User: The target is a type I restriction modification DNA specificity domain-containing protein.

Target sequence: MGSEGFFRCFQIPIHKKYQIKNKEIQEYGNFKVVDQGQNLIAGYSNDKHKIFSNFPVIVFGDHTTVLKYVDFDFVVGADGTKLLSNKEGDLLYLYYYLVENNIEQEGYKRHFSILKQISVMLPELPEQQKIAKFLSSIDKRIASVSEEVEGMEGFKKGLLQGMFV

Starting minibinder: MEEEEREEALEILEDLREALEDGFPSEYLREIIRKRFDKVEKRLEKELEKKGGGGKKVRETLKMFRFMKDALREQSE

Here is the predicted structure of the unmutated complex.
């Protein structure tokens, strides 16, 4: 296992032809839009000619440093939405590595050139796969717990509203 | 409900046990996993401090993460 430079670990898919403008993002539609914002899904589009289908990919926010792992067809959000891929290794492992070792956001500026200078600890593929599997199992548990907490908060909020009426 | 939550937790612990049997992960990658467990533990502790607590699922999940952190430390020999 050794340290590898960014370009040994990631390919950068061409994404410009799949991008839409912010004003084109709709509340409803047939196709999911992924941008550099905090929510996995920024909104929707019906433009079938803008669908990026070479998933999975990592989305990196050039201005936000947000990281997303996208394993579905999507339309690329506006400027600042960067894509990373790797077909030879385990992209989910690389995603988790970036999450734990992400660069710090320093105001509203472009960060992708900084990200390109990192090094990645790249074990052999079987270890990458075991790490990714294990961490995704943990994330499923956390998501399940978070949904239950949110449900309880909504229930409590509804009860309090009834008391105000 | 409670049985489903136990079954999910057992699956996660089994995944950890299987990984440890193979000498997984290397010391560096164990540190990455440990860092993530620390973040998860801190978030779950904050949920417990909220009015109403996090409930039984949060407490059981916190115990699971603490157990996994200890298991990873034991493999660091």

Model: Every structure here, and every gain, loss or tie, is a computational estimate rather than a measurement.

User: How does E47L alter predicted recognition of the target?

Model: It improves greatly, making this the running best. The starting design has no reliable placement, whereas now Leu47, in the binder's second helix, rests against target Ser146 and Val149. Valine's nonpolar surface probably suits leucine better than charged glutamate.

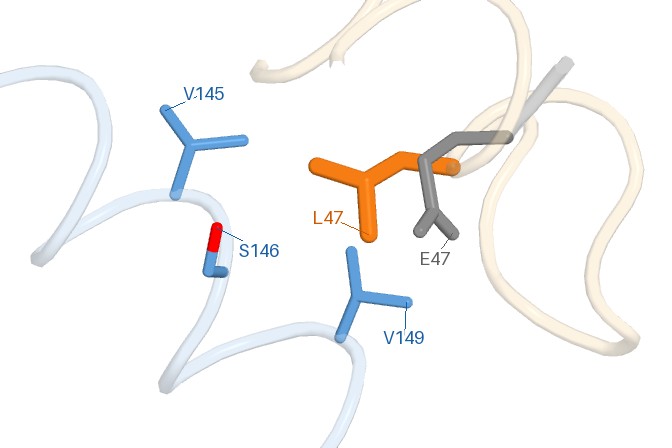
E47L near target Val145, Ser146 and Val149, with the old side chain gray, the new one orange and target residues blue. These views use one predicted model apiece and draw its polar contacts as dashes; the description keeps to bonds found in a majority of the models.

User: Consider R36F. Does it raise, lower or preserve predicted binding?

Model: It lowers it sharply, leaving no dependable pose. Arg36, in the second helix, touches target Leu135 and forms salt bridges with Glu100 and Asp139. Phenylalanine cannot make those bridges, which this version of the binder may need.

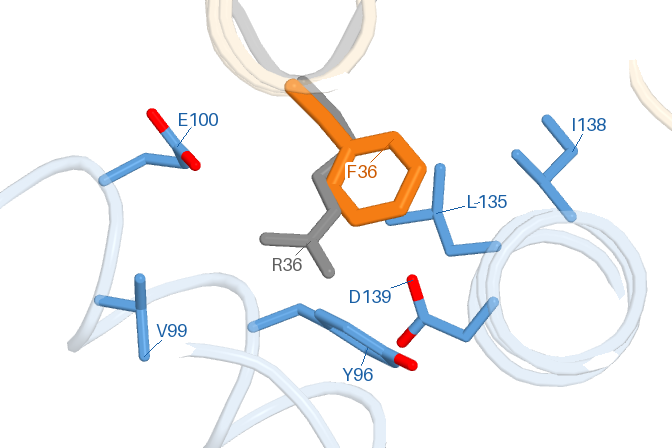
R36F near target Tyr96, Glu100, Leu135 and Asp139.

User: Imagine the running best with only E5G changed. How would its affinity compare?

Model: Predicted affinity is lower. This first-helix position keeps its backbone hydrogen bond to target Arg141 and sheds a repulsion with Glu148, but contacts with target Met121, Glu127 and Lys130 disappear elsewhere. Flexible glycine may loosen the helix.

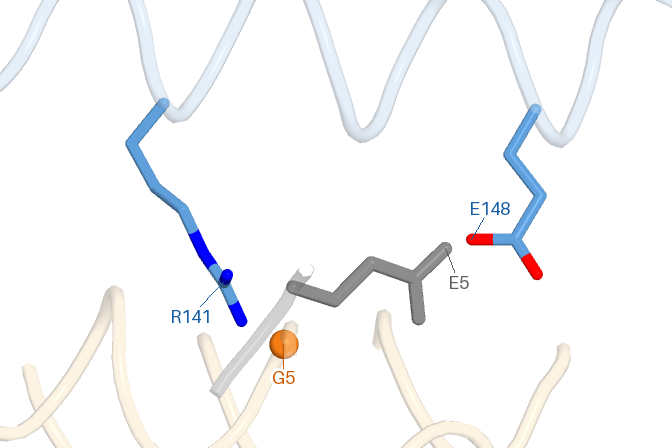
E5G near target Arg141 and Glu148.

User: Is M68W expected to enhance or reduce affinity?

Model: It is expected to reduce it. Met68, in the third helix, grazes target Phe134, while tryptophan finds no lasting partner. Contacts with target Glu100, Met121 and Glu127 also go, so its bulk may disturb the fit.

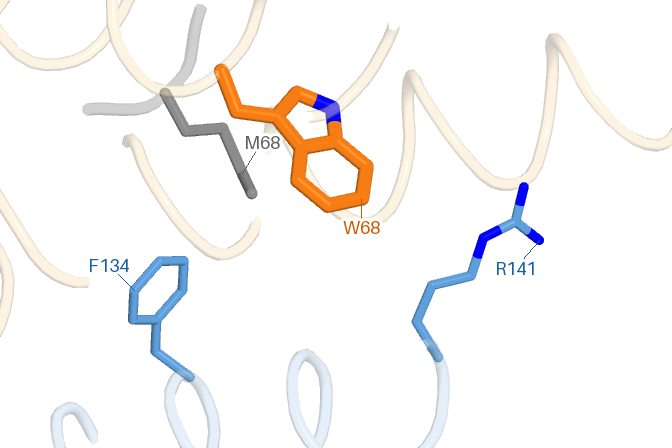
M68W near target Phe134 and Arg141.

User: Does the L47Y variant outperform the running best?

Model: No, it is predicted to underperform. Tyrosine keeps target Val149 but loses Ser146. The pose shifts, and binder Phe24 leaves target Glu127 and Lys130. The ring seems to fit less well than leucine.

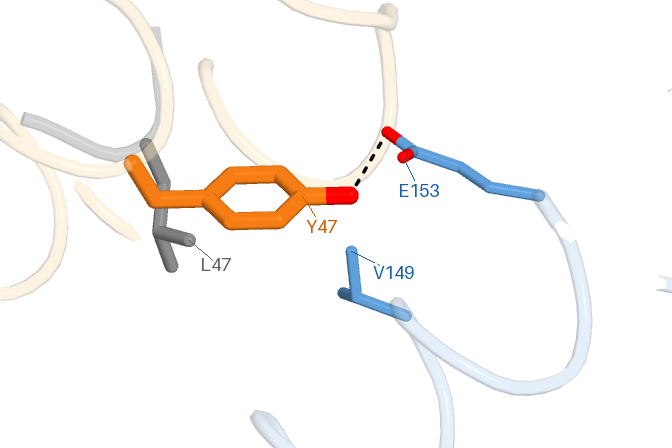
L47Y near target Val149 and Glu153, with the old binder overlaid on the new pose.

User: How does E8L/I12L/K39A alter recognition?

Model: Predicted recognition worsens greatly, with no reliable placement. The mutations remove two salt bridges, binder Glu8 to target Arg141 and binder Lys39 to target Glu100. They also reshape Ile12, which lay against target Ser137 and Arg141. Their individual effects cannot be separated.

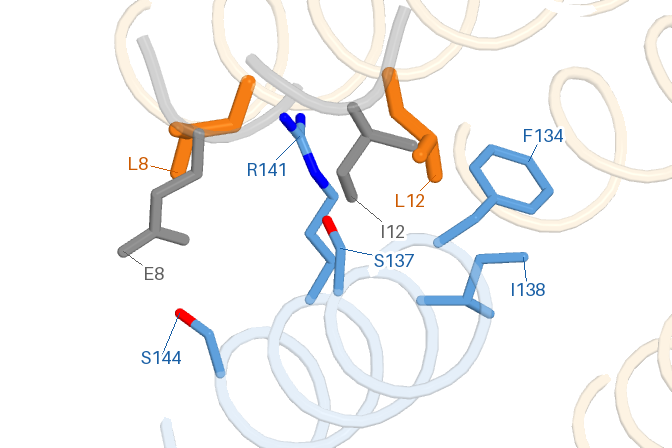
I12L and E8L near target Phe134, Ser137, Ile138 and Arg141.

User: Consider F37L/L44Y/K51Y. What happens to binding?

Model: Predicted binding falls steeply, and the pose becomes uncertain. In the second helix, Phe37 covered target Phe134 and Ile138, and Leu44 met target Ile142. Loop residue Lys51 only brushed target Lys156. Resizing two hydrophobic contacts may spoil the fit, though no mutation is isolated.

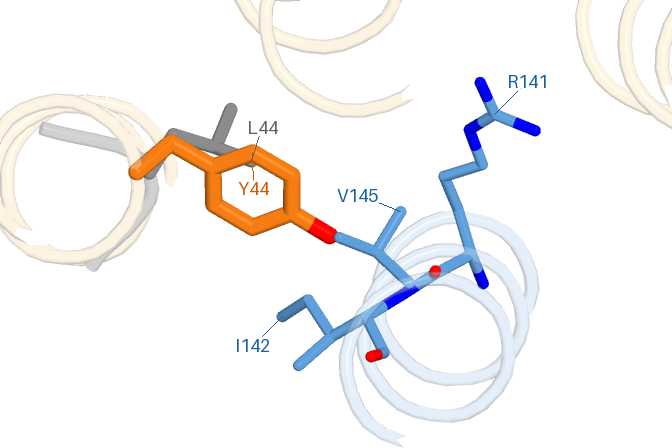
L44Y near target Arg141, Ile142 and Val145.

User: Imagine changing only F37R. How would affinity compare?

Model: It is predicted to be far lower, without a trustworthy pose. Arginine puts a charge where the binder's ring met target Phe134 and Ile138, a greasy patch probably unable to compensate for burying it.

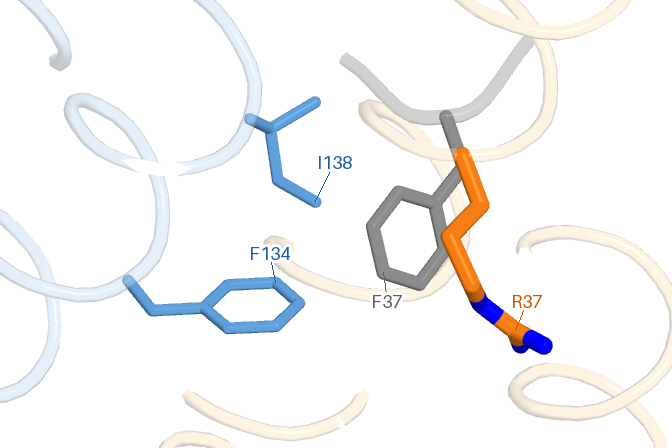
F37R near target Phe134 and Ile138.

User: Is D22M/G53W/K57R expected to enhance or reduce affinity?

Model: A large reduction is expected, with no settled placement. Binder Asp22 gives up its salt bridge to target Lys130, and loop residue Gly53, which skimmed target Val149, becomes bulky. Third-helix Lys57, which engaged target Ser144, Val145 and Glu148, changes but keeps its charge. The cause cannot be singled out.

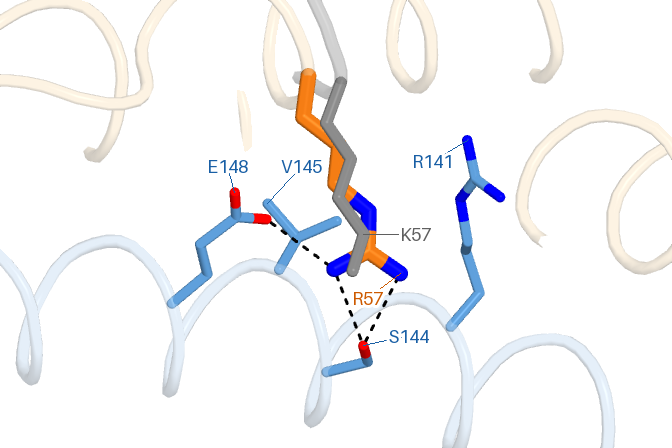
K57R near target Arg141, Ser144, Val145 and Glu148.

User: Does E5K/E18Q outperform the running best?

Model: No, it is predicted to do worse. Binder Lys5 turns repulsion from target Glu148 into a salt bridge, while position 18 has no lasting contact either way. However, binder Lys57 loses target Ser144 and Val145, and binder Leu29 loses target Met121. Those losses may outweigh the new bridge.

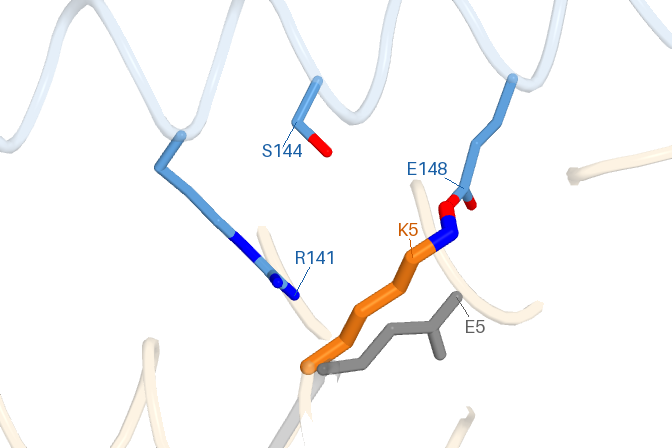
E5K near target Arg141, Ser144 and Glu148.

User: How does A19I alter recognition?

Model: Predicted recognition improves, giving a new running best. Ala19, in the first helix, had no steady partner. Isoleucine reaches target Phe134, as binder Ile12 now does too. Covering that ring plausibly outweighs the contacts lost with target Met121 and Glu127.

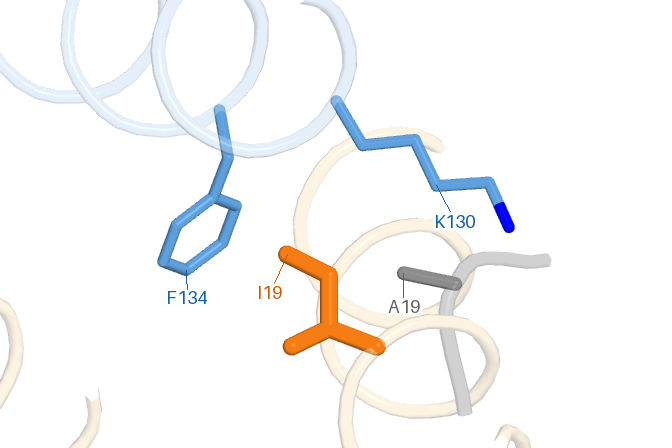
A19I near target Lys130 and Phe134.

User: Consider K35R. Does it raise, lower or preserve binding?

Model: It roughly preserves predicted binding, so the running best stays. Either side chain at this second-helix position hydrogen-bonds to the backbone of target Glu100. Arginine loses lysine's packing against that residue, while binder Pro25 gains target Met1.

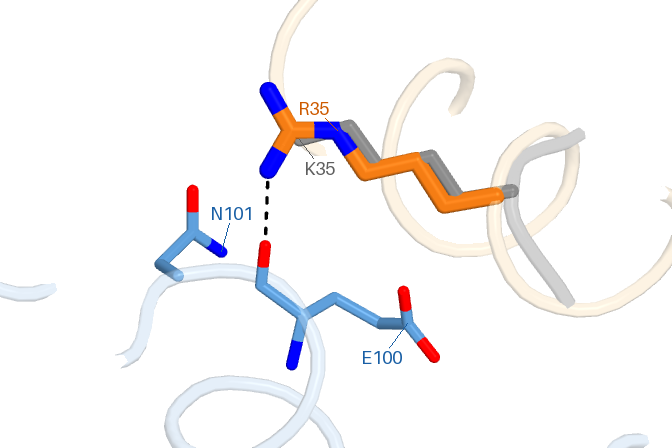
K35R near target Glu100 and Asn101.

User: Imagine the running best with I12L/T61F. How would affinity compare?

Model: Predicted affinity is much lower. Binder position 12 trades target Phe134 and Ser137 for Ile138 and Arg141. In the third helix, Phe61 only grazes target Val145, which threonine sat against. Binder Lys57 and Met68 also lose contacts, suggesting that helix is unsettled, though either mutation could be responsible.

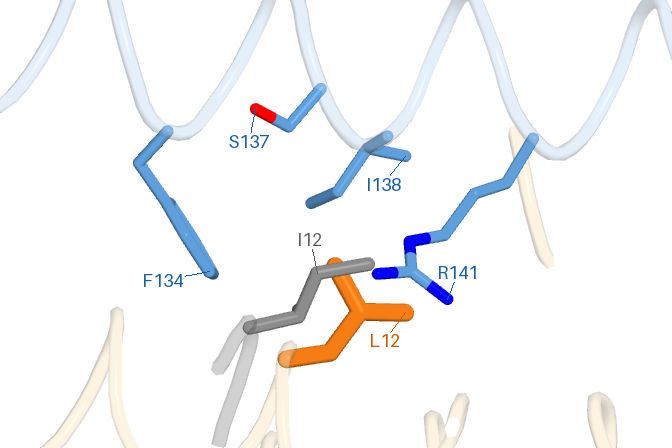
I12L near target Phe134, Ser137, Ile138 and Arg141.

User: Is E8Y/K57R/F65Q expected to enhance or reduce affinity?

Model: It is expected to enhance it, and becomes the running best. Binder Tyr8 stays against target Arg141 without glutamate's salt bridge, which binder Glu5 now supplies. Arg57 retains target Ser144, Val145 and Glu148, though it nears like-charged Arg141. Third-helix Gln65 only brushes target Ile138, where phenylalanine covered Ile138 and Ile142, but binder Val40 now reaches Ile138. These exchanges do not clearly explain the gain, which belongs to the trio.

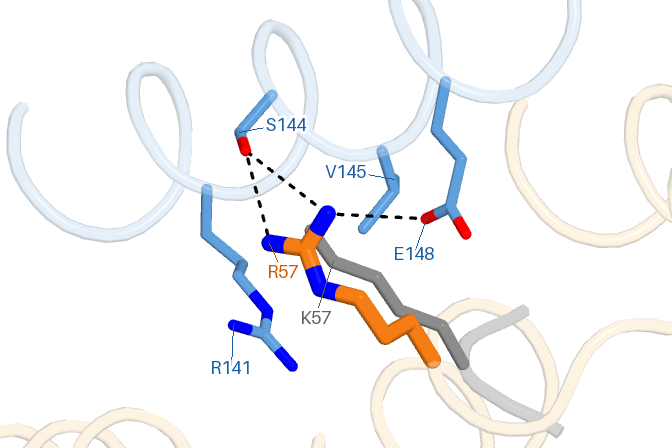
K57R near target Arg141, Ser144, Val145 and Glu148.

User: Does A9M/R36F outperform the running best?

Model: Yes, in the predictions, so both mutations are kept. First-helix Met9 reaches target Arg141, where alanine had no steady contact. Phe36 forfeits arginine's salt bridges but lies against target Tyr96, Leu135, Ile138 and Asp139. Binder Tyr8 adds a hydrogen bond to target Ser137's backbone, and binder Glu11 pairs with target Lys133. R36F alone was very damaging in an earlier step, so its effect apparently depends on Met9 or the intervening mutations.

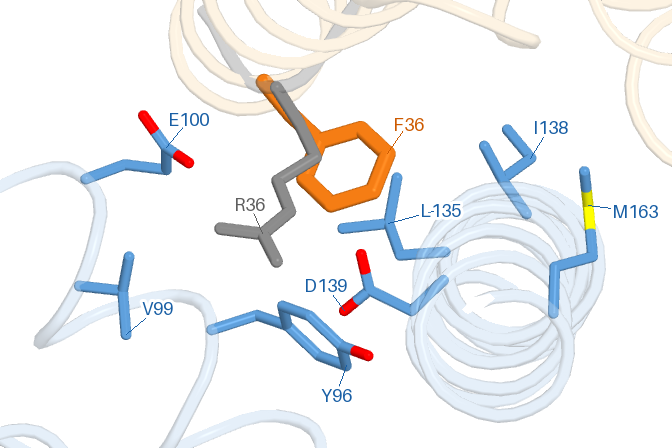
R36F near target Tyr96, Leu135, Ile138 and Asp139.

User: How does D22E alter recognition?

Model: Predicted recognition is essentially unchanged, and the running best stands. Both acids at this first-helix position form a salt bridge with target Lys130. The longer glutamate also approaches like-charged target Glu127, and binder Ile19 loses Lys130, at little apparent cost.

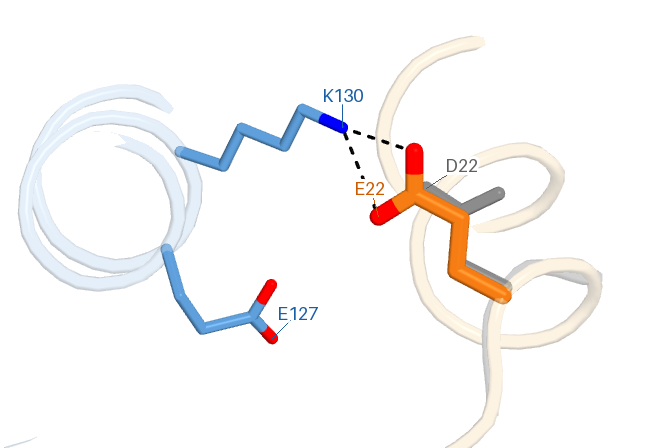
D22E near target Glu127 and Lys130.

User: Which design is best overall, and what does this target want?

Model: The best carries E8Y/A9M/A19I/R36F/E47L/K57R/F65Q, with a confidently modelled interface and far better predicted binding than the start.

Final sequence: MEEEEREYMLEILEDLREILEDGFPSEYLREIIRKFFDKVEKRLEKLLEKKGGGGKRVRETLKMQRFMKDALREQSE

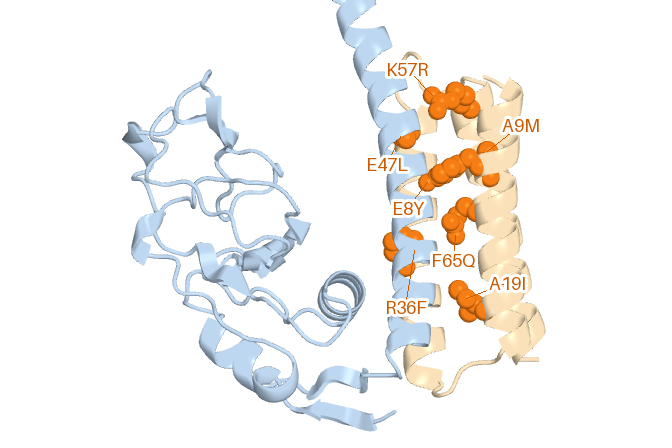
The final complex, with the target pale blue, the binder pale orange and side chains that differ from the start as orange spheres.

The predictions favor hydrophobic cover along the target's helical face: binder Ile12, Leu16, Ile19, Phe37 and Met68 around target Phe134, binder Val40 and Leu44 at target Ile142, and binder Leu47 at target Val149. Leu47 and Ile19 have the clearest individual support. Binder Tyr8 and Met9 against target Arg141, and Phe36 against target Tyr96 and Leu135, are supported only in combinations.

Around that core, they favor complementary charges: acids at binder 5, 11, 15 and 22 for target Arg141, Lys133 and Lys130, and bases at binder 35, 39 and 57 for target Glu100 and Glu148.

They disfavor glycine at binder position 5, arginine at 37, glutamate or tyrosine at 47, and tryptophan at 68. Both variants containing Leu12 also score poorly, although it never appears alone.